A proline in a loop, flanked by an aspartate and an alanine, marks the site studied here on the target, a DUF3168 domain-containing protein. The binder is an antibody Fv, numbered sequentially along each chain. All structures and binding outcomes below are computed rather than measured.

Target sequence: MNVAERALQLKNKVFEALETDPALLLLADPANIFELAVPIGIKSKPAYIVVQELDYRTTKWADGKPIKDSAVYQIDVYNDSSCDQILAAVIGVMNRMDFQTGILINDFLKDEGLIRKGRRFEANILI

Starting design: VH: QVQLQESGPGLVKPSQTLSLTCSFSGFSIDTEKNFPGWIRQPSGKGLEWLAYISRFGTAFYNPSLKSRLTISKDTSKNQVSLKITSVTAADTAVYFCARYKTRAFDYWGQGTLVTVSS VL: DIQMTQSTSSLSASVGDRVTITCRASQRIDEALAWYQQKPGKAVKLLIYYADTLESGVPSRFSGSGSGTDYTLTISSLQQEDFATYFCQQGLGYPVTFGQGTKLEIK

This is the structural model for those sequences.
């Protein structure tokens, strides 16, 4: 598998873990877990979860063959009230996938009336 | 457009395994973000959710029946199957396949009657 | 398990009537509530999801409302084809659960 195929495999595992986690299912509709952005004209109600692959690259080689990759993800929660419980469940999912939790992003989207709270996640993947 | 069609045995003897299959058309069970699944309705009673399955193959079961249920999918045939082991007369019902999305079942099959009788 | 209760099992009405069907959850369900129509020999039809959102292709005489534990389905002017059994369903808790149904009969 080349690096793009390995990145896709990880992305599928991330979406599977988020869409099927029992604690997260109680807090958010898995149909509201999106890649890159909330769709324009969405009819479902918040909360929304947005998953972004920010980076995926090979970081170590042995004998010209990749042996380690690095992944950086950002996951944002958008809600018309507190994002805290939802984000805590997201962190739990990502930590169980051996992602380390990074920088906090906290914002208010005035035009949409939504609170945005997100986290960066980083993982090293042994090939 | 979206269509769901159940197929089942009609009659099953007690203690045997009940097997059901649902064929889907108009969407792919492998790529669409939804949960194909099964609901049953015993005669004169309400609807009971049994199971649904993710596009990745992760299964979810009604806890009251979990030990007897197995849901699986066949991506090549675009089909979802349900097995119920050790059936009794209490398993006599109309069995529906349905698609779970947006915390609701937006498309249902016509239903298939399964009778458990000696 | 979250129990869904439809207190009225059967309701008689005439064409043109305004009809209200109620559904109560045993705990708050955050508007994760759907309404279904069931007729004998036909596939079950989704009418309303998220408590108040009309499914595509459903006539505008159907509407849903409610919050917390108490939800209603309203048919503003009953038509001949609306005589059926109506179920509510919650999608917040595990397992997914349904009300027992309300049969709407012609007077």
């Amino acid at each position: 598998m080349n690096v793009a195929e390995r990145a896709l495999q990880l992305k599928n595992k991330v979406f599977e873990a988020l869409e099927t986690d029992p604690a997260l299912l109680l807090l958010a509709d898995p149909a509201n877990i999106f890649e890159l952005a909330v769709p324009i004209g969405i009819k479902s109600k918040p909360a929304y979860i947005v998953v972004q692959e920010l980076d995926y690259r090979t970081t170590k080689w042995a004998d010209g063959k990749p042996i380690k990759d690095s992944a950086v993800y950002q996951i944002d929660v958008y809600n018309d009230s507190s994002c805290d419980q939802i984000l805590a469940a997201v962190i739990g999912v990502m930590n169980r996938m051996d992602f380390q939790t990074g920088i906090l992003i906290n914002d208010f989207l005035k035009d949409e009336g939504l609170i945005r709270k997100g986290r960066r996640f980083e993982a090293n993947i042994l090939i | 457009q979206v269509q769901l069609q159940e197929s089942g045995p009609g009659l099953v003897k007690p203690s045997q395994t009940l097997s059901l299959t649902c064929s889907f058309s108009g969407f792919s069970i492998d790529t669409e973000k939804n949960f194909p699944g099964w609901i049953r309705q015993p005669s004169g009673k309400g609807l009971e959710w049994l199971a649904y399955i993710s596009r990745f193959g992760t299964a979810f079961y009604n806890p009251s029946l979990k030990s007897r249920l197995t849901i699986s999918k066949d991506t090549s045939k675009n089909q979802v199957s349900l097995k119920i082991t050790s059936v009794t007369a209490a398993d006599t019902a109309v069995y529906f396949c349905a698609r779970y999305k947006t915390r609701a079942f937006d498309y249902w099959g016509q239903g298939t009657l399964v009778t458990v009788s000696s | 398990d979250i129990q869904m209760t439809q207190s009225t099992s059967s309701l008689s009405a005439s064409v043109g009537d305004r009809v209200t069907i109620t559904c109560r959850a045993s705990q708050r369900i955050d508007e994760a509530l759907a309404w279904y129509q069931q007729k004998p020999g036909k596939a079950v039809k989704l009418l309303i999801y998220y408590a108040d959102t009309l499914e595509s292709g459903v006539p505008s005489r159907f509407s849903g409302s409610g919050s917390g534990t108490d939800y209603t389905l309203t048919i503003s002017s009953l038509q001949q084809e609306d005589f059926a059994t109506y179920f509510c369903q919650q999608g917040l808790g595990y397992p997914v659960t349904f009300g027992q149904g309300t049969k709407l009969e012609i007077k």

## Candidate 1

Problem: Light-chain Glu55, in CDR-L2, makes no steady contact with the target. What does Glu55Gln do?

Solution: Predicted binding is essentially unchanged, and the swap is not kept. Glutamine finds no partner either, so the charge seems to matter little in this pose.

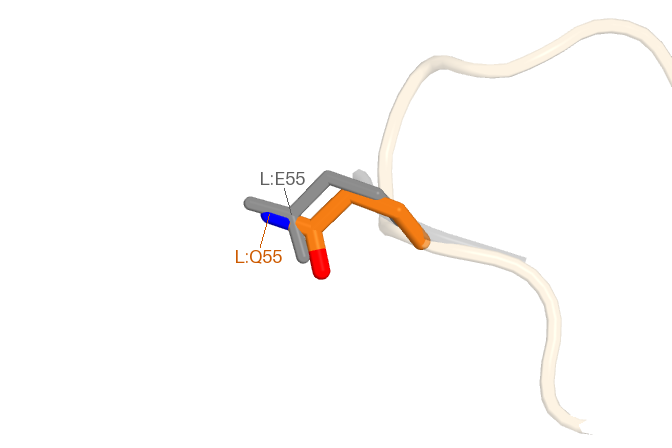
Light-chain Glu55Gln, with the old side chain gray and the new one orange; target residues, blue in other close-ups, are too distant to draw. In every panel, a dashed line is a polar contact in that particular model; the description keeps to bonds found in a majority of the models.

## Candidate 2

Problem: Heavy-chain Arg103 (CDR-H3) hydrogen-bonds to the backbone of target Leu25 and Ala28 and rests against Asp29. Light-chain Asp52 (CDR-L2) forms a salt bridge with target Lys45. How do Arg103Thr and Asp52Phe fare together?

Solution: This candidate is expected to be a far weaker binder and is dropped. It cannot be placed reliably on the target. Threonine lacks arginine's reach and phenylalanine lacks a charge, so either swap could be responsible.

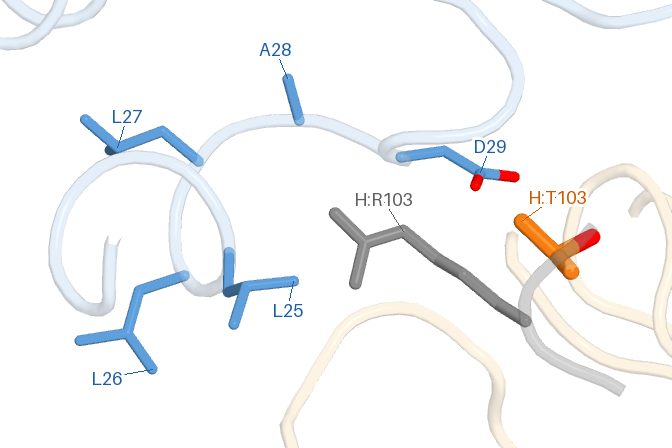
Heavy-chain Arg103Thr beside target residues Leu25 to Asp29.

## Candidate 3

Problem: Heavy-chain Phe35 (CDR-H1) lies against target Pro30. What follows from Phe35Val?

Solution: The modelled interface deteriorates, so phenylalanine stays. Valine holds no steady contact, probably because it is too short to replace an aromatic face against the proline ring.

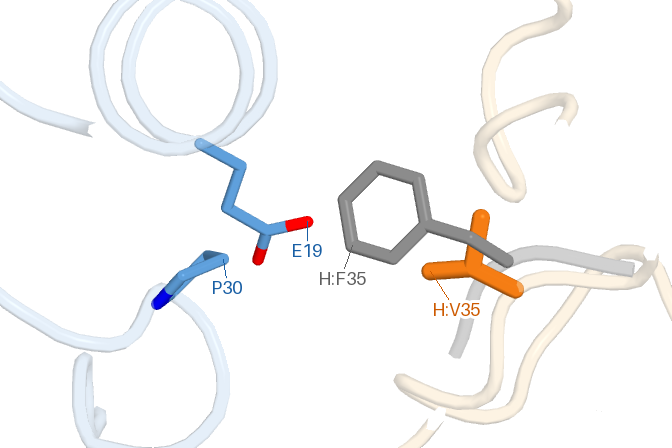
Heavy-chain Phe35Val with target Glu19 and Pro30.

## Candidate 4

Problem: Heavy-chain Lys101 (CDR-H3) has no consistent target partner. What is the effect of Lys101Tyr?

Solution: The swap is predicted to improve binding and is carried forward. Tyrosine meets target Ala31, while heavy-chain Lys33 gains a hydrogen bond to that alanine's backbone and a contact with target Phe34. The ring may help seat both binder loops against the target.

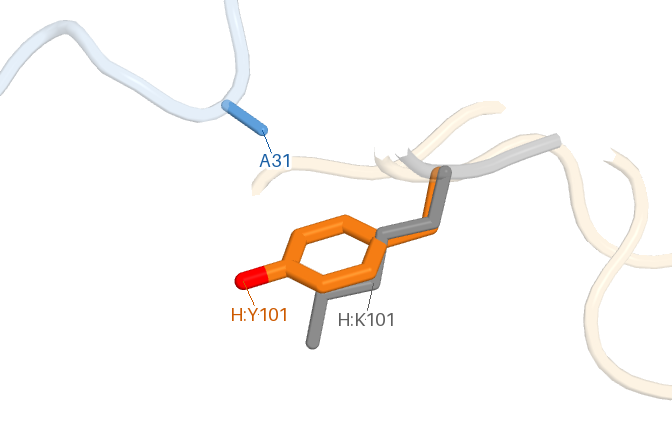
Heavy-chain Lys101Tyr with target Ala31.

## Candidate 5

Problem: In CDR-H1, heavy-chain Lys33 hydrogen-bonds to the backbone of target Ala31 and Ile33 and touches Phe34, while heavy-chain Phe35 covers target Pro30. What happens with Lys33Val plus Phe35Ala?

Solution: The pair is far inferior by the score and is discarded. Valine touches target Glu19, and alanine has no steady partner. Lost hydrogen bonds and lost ring packing may both contribute.

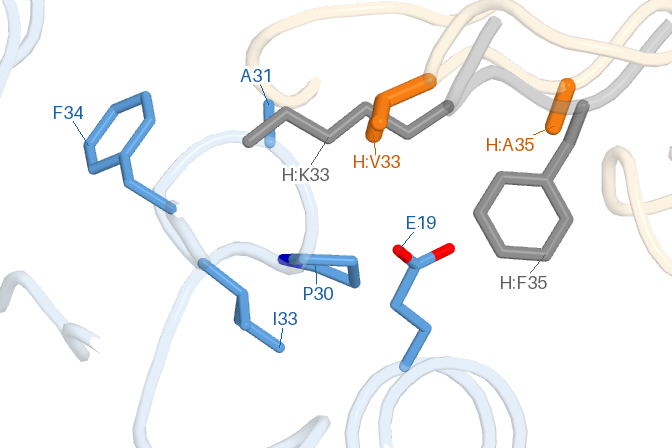
Heavy-chain Lys33Val and Phe35Ala with target Glu19, Pro30, Ala31, Ile33 and Phe34.

## Candidate 6

Problem: Heavy-chain Phe56 (CDR-H2) sits on target helix residues Asn12, Phe15 and Glu16. How does Phe56Asn compare?

Solution: By the model, this candidate is much less likely to bind, and phenylalanine remains. Asparagine retains only target Glu16, and light-chain Tyr50 loses contact with target Lys45. A small polar amide apparently cannot cover the helix as the broad ring does.

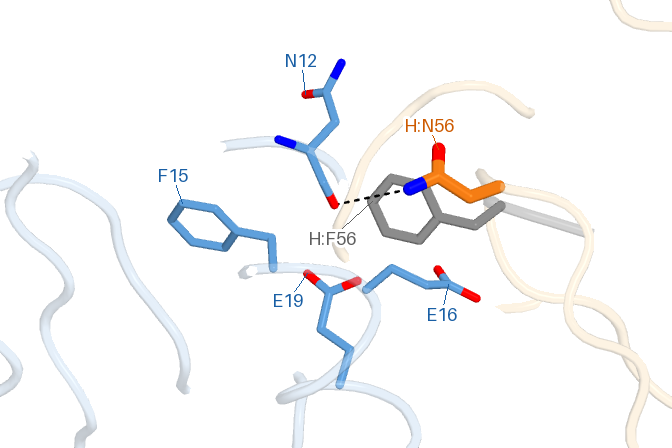
Heavy-chain Phe56Asn with target Asn12, Phe15, Glu16 and Glu19.

## Candidate 7

Problem: Heavy-chain Ala59 (CDR-H2) forms no lasting target contact. Does Ala59Glu matter?

Solution: The candidate scores about level with the best design so far, which stands. Glutamate also goes unpartnered, presumably leaving its charge outside the interface.

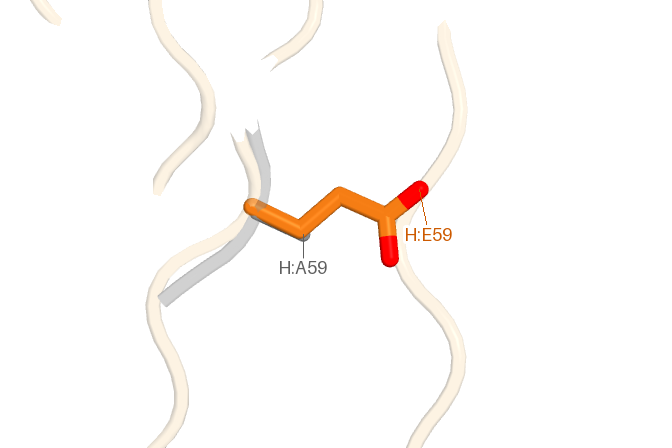
Heavy-chain Ala59Glu, with no target residue near enough to draw.

## Candidate 8

Problem: Heavy-chain Lys33 engages target Ala31, Ile33 and Phe34, and heavy-chain Arg55 (CDR-H2) forms a salt bridge with target Glu19. What do Lys33Trp and Arg55His do together?

Solution: They are predicted to impair binding severely, and neither is kept. No dependable pose emerges. Tryptophan may crowd the target backbone, and the shorter, mostly neutral histidine may forfeit the salt bridge, but the effects cannot be separated.

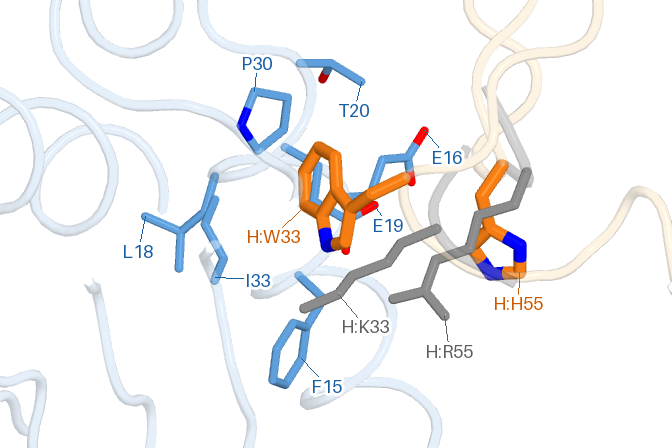
Heavy-chain Lys33Trp and Arg55His laid onto the earlier pose, near target Phe15, Glu19, Pro30 and Ile33.

## Candidate 9

Problem: Heavy-chain Phe60 (CDR-H2) leans on target Thr20 and Leu25. What comes of Phe60Leu?

Solution: A weaker binder is expected, so the swap is set aside. Leucine only grazes those residues, suggesting that this position needs the ring's size or shape as well as hydrophobicity.

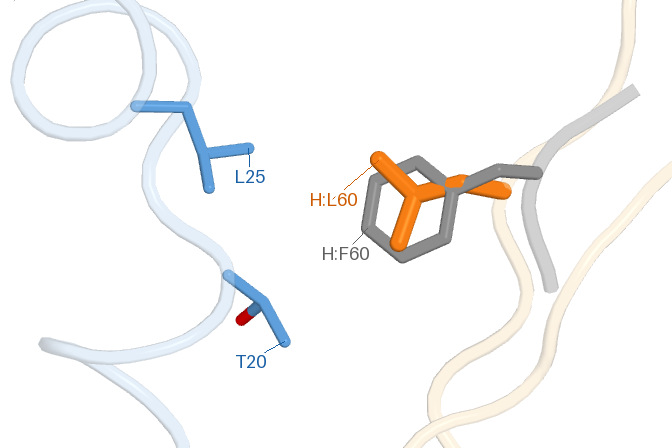
Heavy-chain Phe60Leu with target Thr20 and Leu25.

## Candidate 10

Problem: Heavy-chain Arg103 holds the target backbone at Leu25 and Ala28 and touches Asp29, while light-chain Leu92 (CDR-L3) brushes target Leu26. How does Arg103Ser with Leu92Ile fare?

Solution: The modelled interface deteriorates sharply, and both swaps are dropped. The pose is too uncertain to assign contacts. Losing arginine's hydrogen bonds seems a likelier cause than the conservative leucine swap, though neither is tested alone.

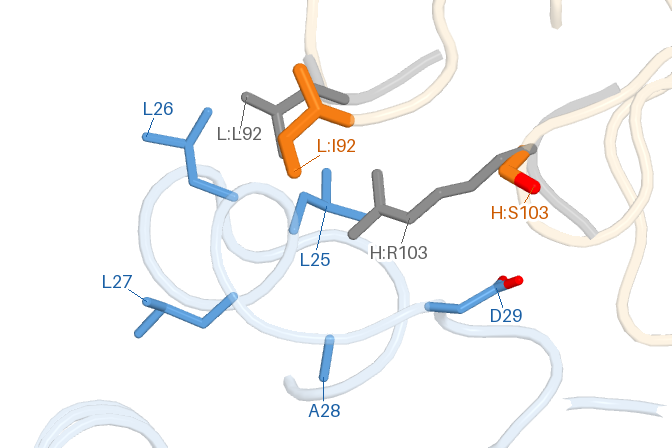
Heavy-chain Arg103Ser and light-chain Leu92Ile laid onto the earlier pose, beside target Leu25 to Asp29.

## Candidate 11

Problem: Light-chain Tyr94 (CDR-L3) lacks a steady target contact. What does Tyr94Trp change?

Solution: The candidate is about as likely to bind, by the model, and tyrosine stays. Tryptophan does reach target Pro22 and Leu25, so contacts alone do not explain the tie.

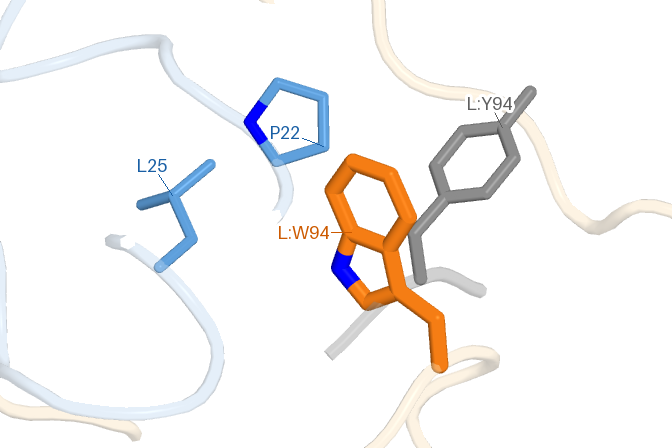
Light-chain Tyr94Trp with target Pro22 and Leu25.

## Candidate 12

Problem: Light-chain Gly93 (CDR-L3) just skims target Leu26. What happens with Gly93Trp?

Solution: Predicted binding holds steady, and the swap is not adopted. The ring covers target Pro22, Leu25 and Leu26. Perhaps losing glycine's flexibility offsets the added hydrophobic packing, or this patch simply contributes little.

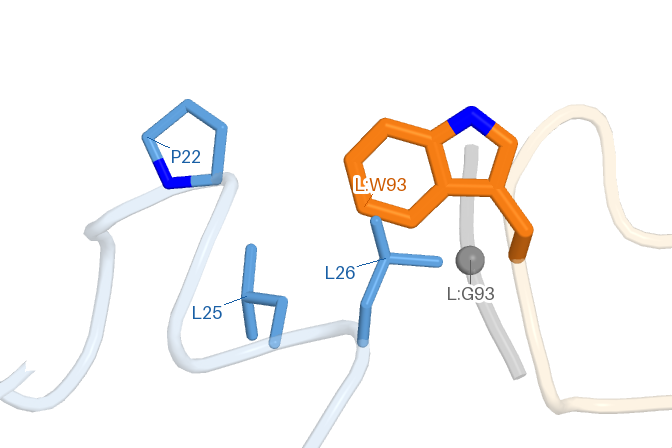
Light-chain Gly93Trp with target Pro22, Leu25 and Leu26.

## Candidate 13

Problem: Heavy-chain Thr58 (CDR-H2) touches target Thr20, and heavy-chain Arg103 still engages target Leu25, Ala28 and Asp29. What results from Thr58Tyr plus Arg103Met?

Solution: A much weaker binder is expected, and the best design so far stands. The model settles on no trustworthy placement. Methionine is long but cannot donate arginine's hydrogen bonds, and tyrosine may crowd the helix; either could account for the decline.

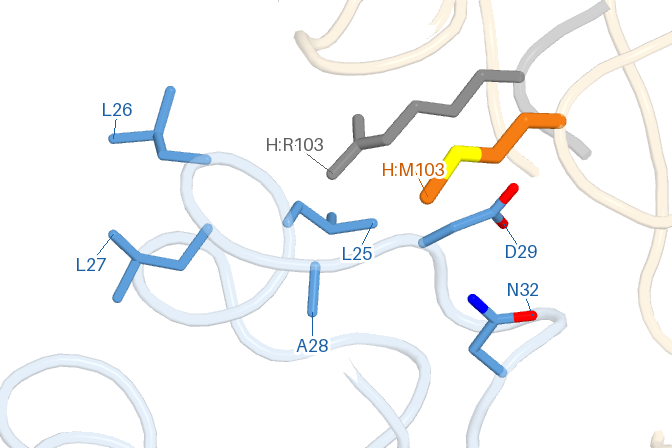
Heavy-chain Arg103Met with target Leu25 to Asp29 and Asn32.

## Candidate 14

Problem: Heavy-chain Lys33 bonds to the backbone of target Ala31 and Ile33 and touches Phe34. Heavy-chain Thr102 (CDR-H3) lightly contacts target Asp29 and Ala31. What do Lys33Pro and Thr102Ser do together?

Solution: The candidate is superior by the score, and both swaps carry forward. The pose shifts: proline nestles against target Phe34 and Pro39, and serine touches target Ser44 and hydrogen-bonds to its backbone.

Heavy-chain Arg55 moves its salt bridge from target Glu19 to Glu35, and heavy-chain Ser54 hydrogen-bonds to target Glu19 instead. Heavy-chain Phe35 adds target Ala31, while heavy-chain Phe56 leaves target Asn12 and Glu16. The gain may reflect this whole rearrangement, and this comparison cannot credit either swap alone.

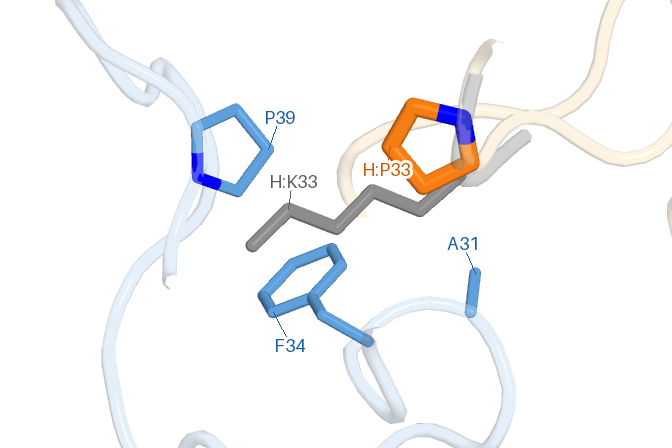
Heavy-chain Lys33Pro with target Ala31, Phe34 and Pro39, the old binder laid onto the new pose.

## Candidate 15

Problem: Heavy-chain Pro33 rests on target Phe34 and Pro39. With heavy-chain Ser102 retained, what does Pro33Lys do?

Solution: The swap is predicted to impair binding, so proline stays. Lysine regains its backbone bonds to target Ala31 and Ile33 and touches Glu19 and Ala31. The pose shifts, undoing the contact changes at heavy-chain Phe35, Ser54, Arg55 and Phe56. This isolates a benefit of proline alongside heavy-chain Ser102, plausibly because its rigid ring favors the rearranged pose.

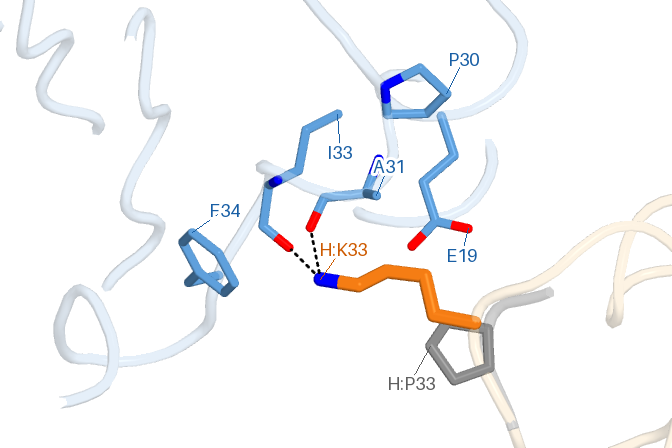
Heavy-chain Pro33Lys with target Glu19, Pro30, Ala31, Ile33 and Phe34, the old binder laid onto the new pose.

## What the predictions favor

Candidate 14 is the overall best, carrying heavy-chain Lys33Pro, Lys101Tyr and Thr102Ser. It is expected to be a far stronger binder than the starting design, although its modelled interface is only moderately confident.

Final design: VH: QVQLQESGPGLVKPSQTLSLTCSFSGFSIDTEPNFPGWIRQPSGKGLEWLAYISRFGTAFYNPSLKSRLTISKDTSKNQVSLKITSVTAADTAVYFCARYYSRAFDYWGQGTLVTVSS VL: DIQMTQSTSSLSASVGDRVTITCRASQRIDEALAWYQQKPGKAVKLLIYYADTLESGVPSRFSGSGSGTDYTLTISSLQQEDFATYFCQQGLGYPVTFGQGTKLEIK

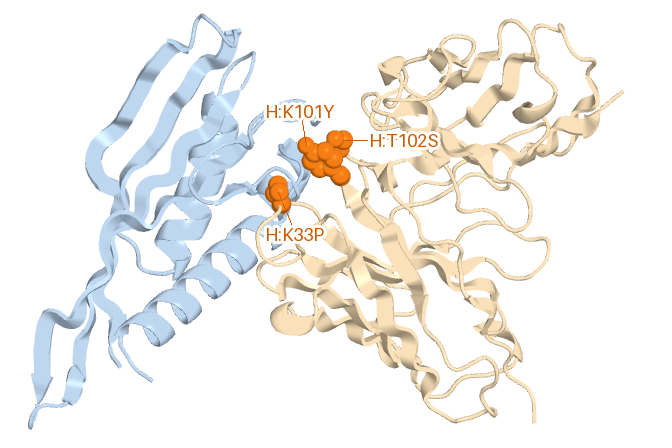
The final complex, with the target pale blue, the binder pale orange and side chains changed from the start as orange spheres.

The predictions favor rings on the heavy chain: Pro33 against target Phe34 and Pro39, Phe35 over target Pro30 and Ala31, Phe56 on target Phe15, Phe60 on target Glu19 and Thr20, and Tyr101, now against target Ile42 and Lys43.

Polar partners complete the modelled interface, though their individual worth in this pose is untested. Heavy-chain Ser54 and Thr58 offer hydroxyls to target Glu19, heavy-chain Ser102 bonds to target Ser44, and heavy-chain Arg55 pairs with target Glu35. Heavy-chain Asp106 and the once idle light-chain Glu55 form salt bridges with target Lys43, while light-chain Tyr49 and Tyr50 line the same target loop.

The predictions argue against shrinking heavy-chain Phe35, Phe56 or Phe60, and show no gain from tryptophan at light-chain positions 93 or 94, all tested before the pose shifts. They also favor keeping heavy-chain Arg103 beside target Asp29, since every candidate replacing it scores far lower, though always with a second swap present.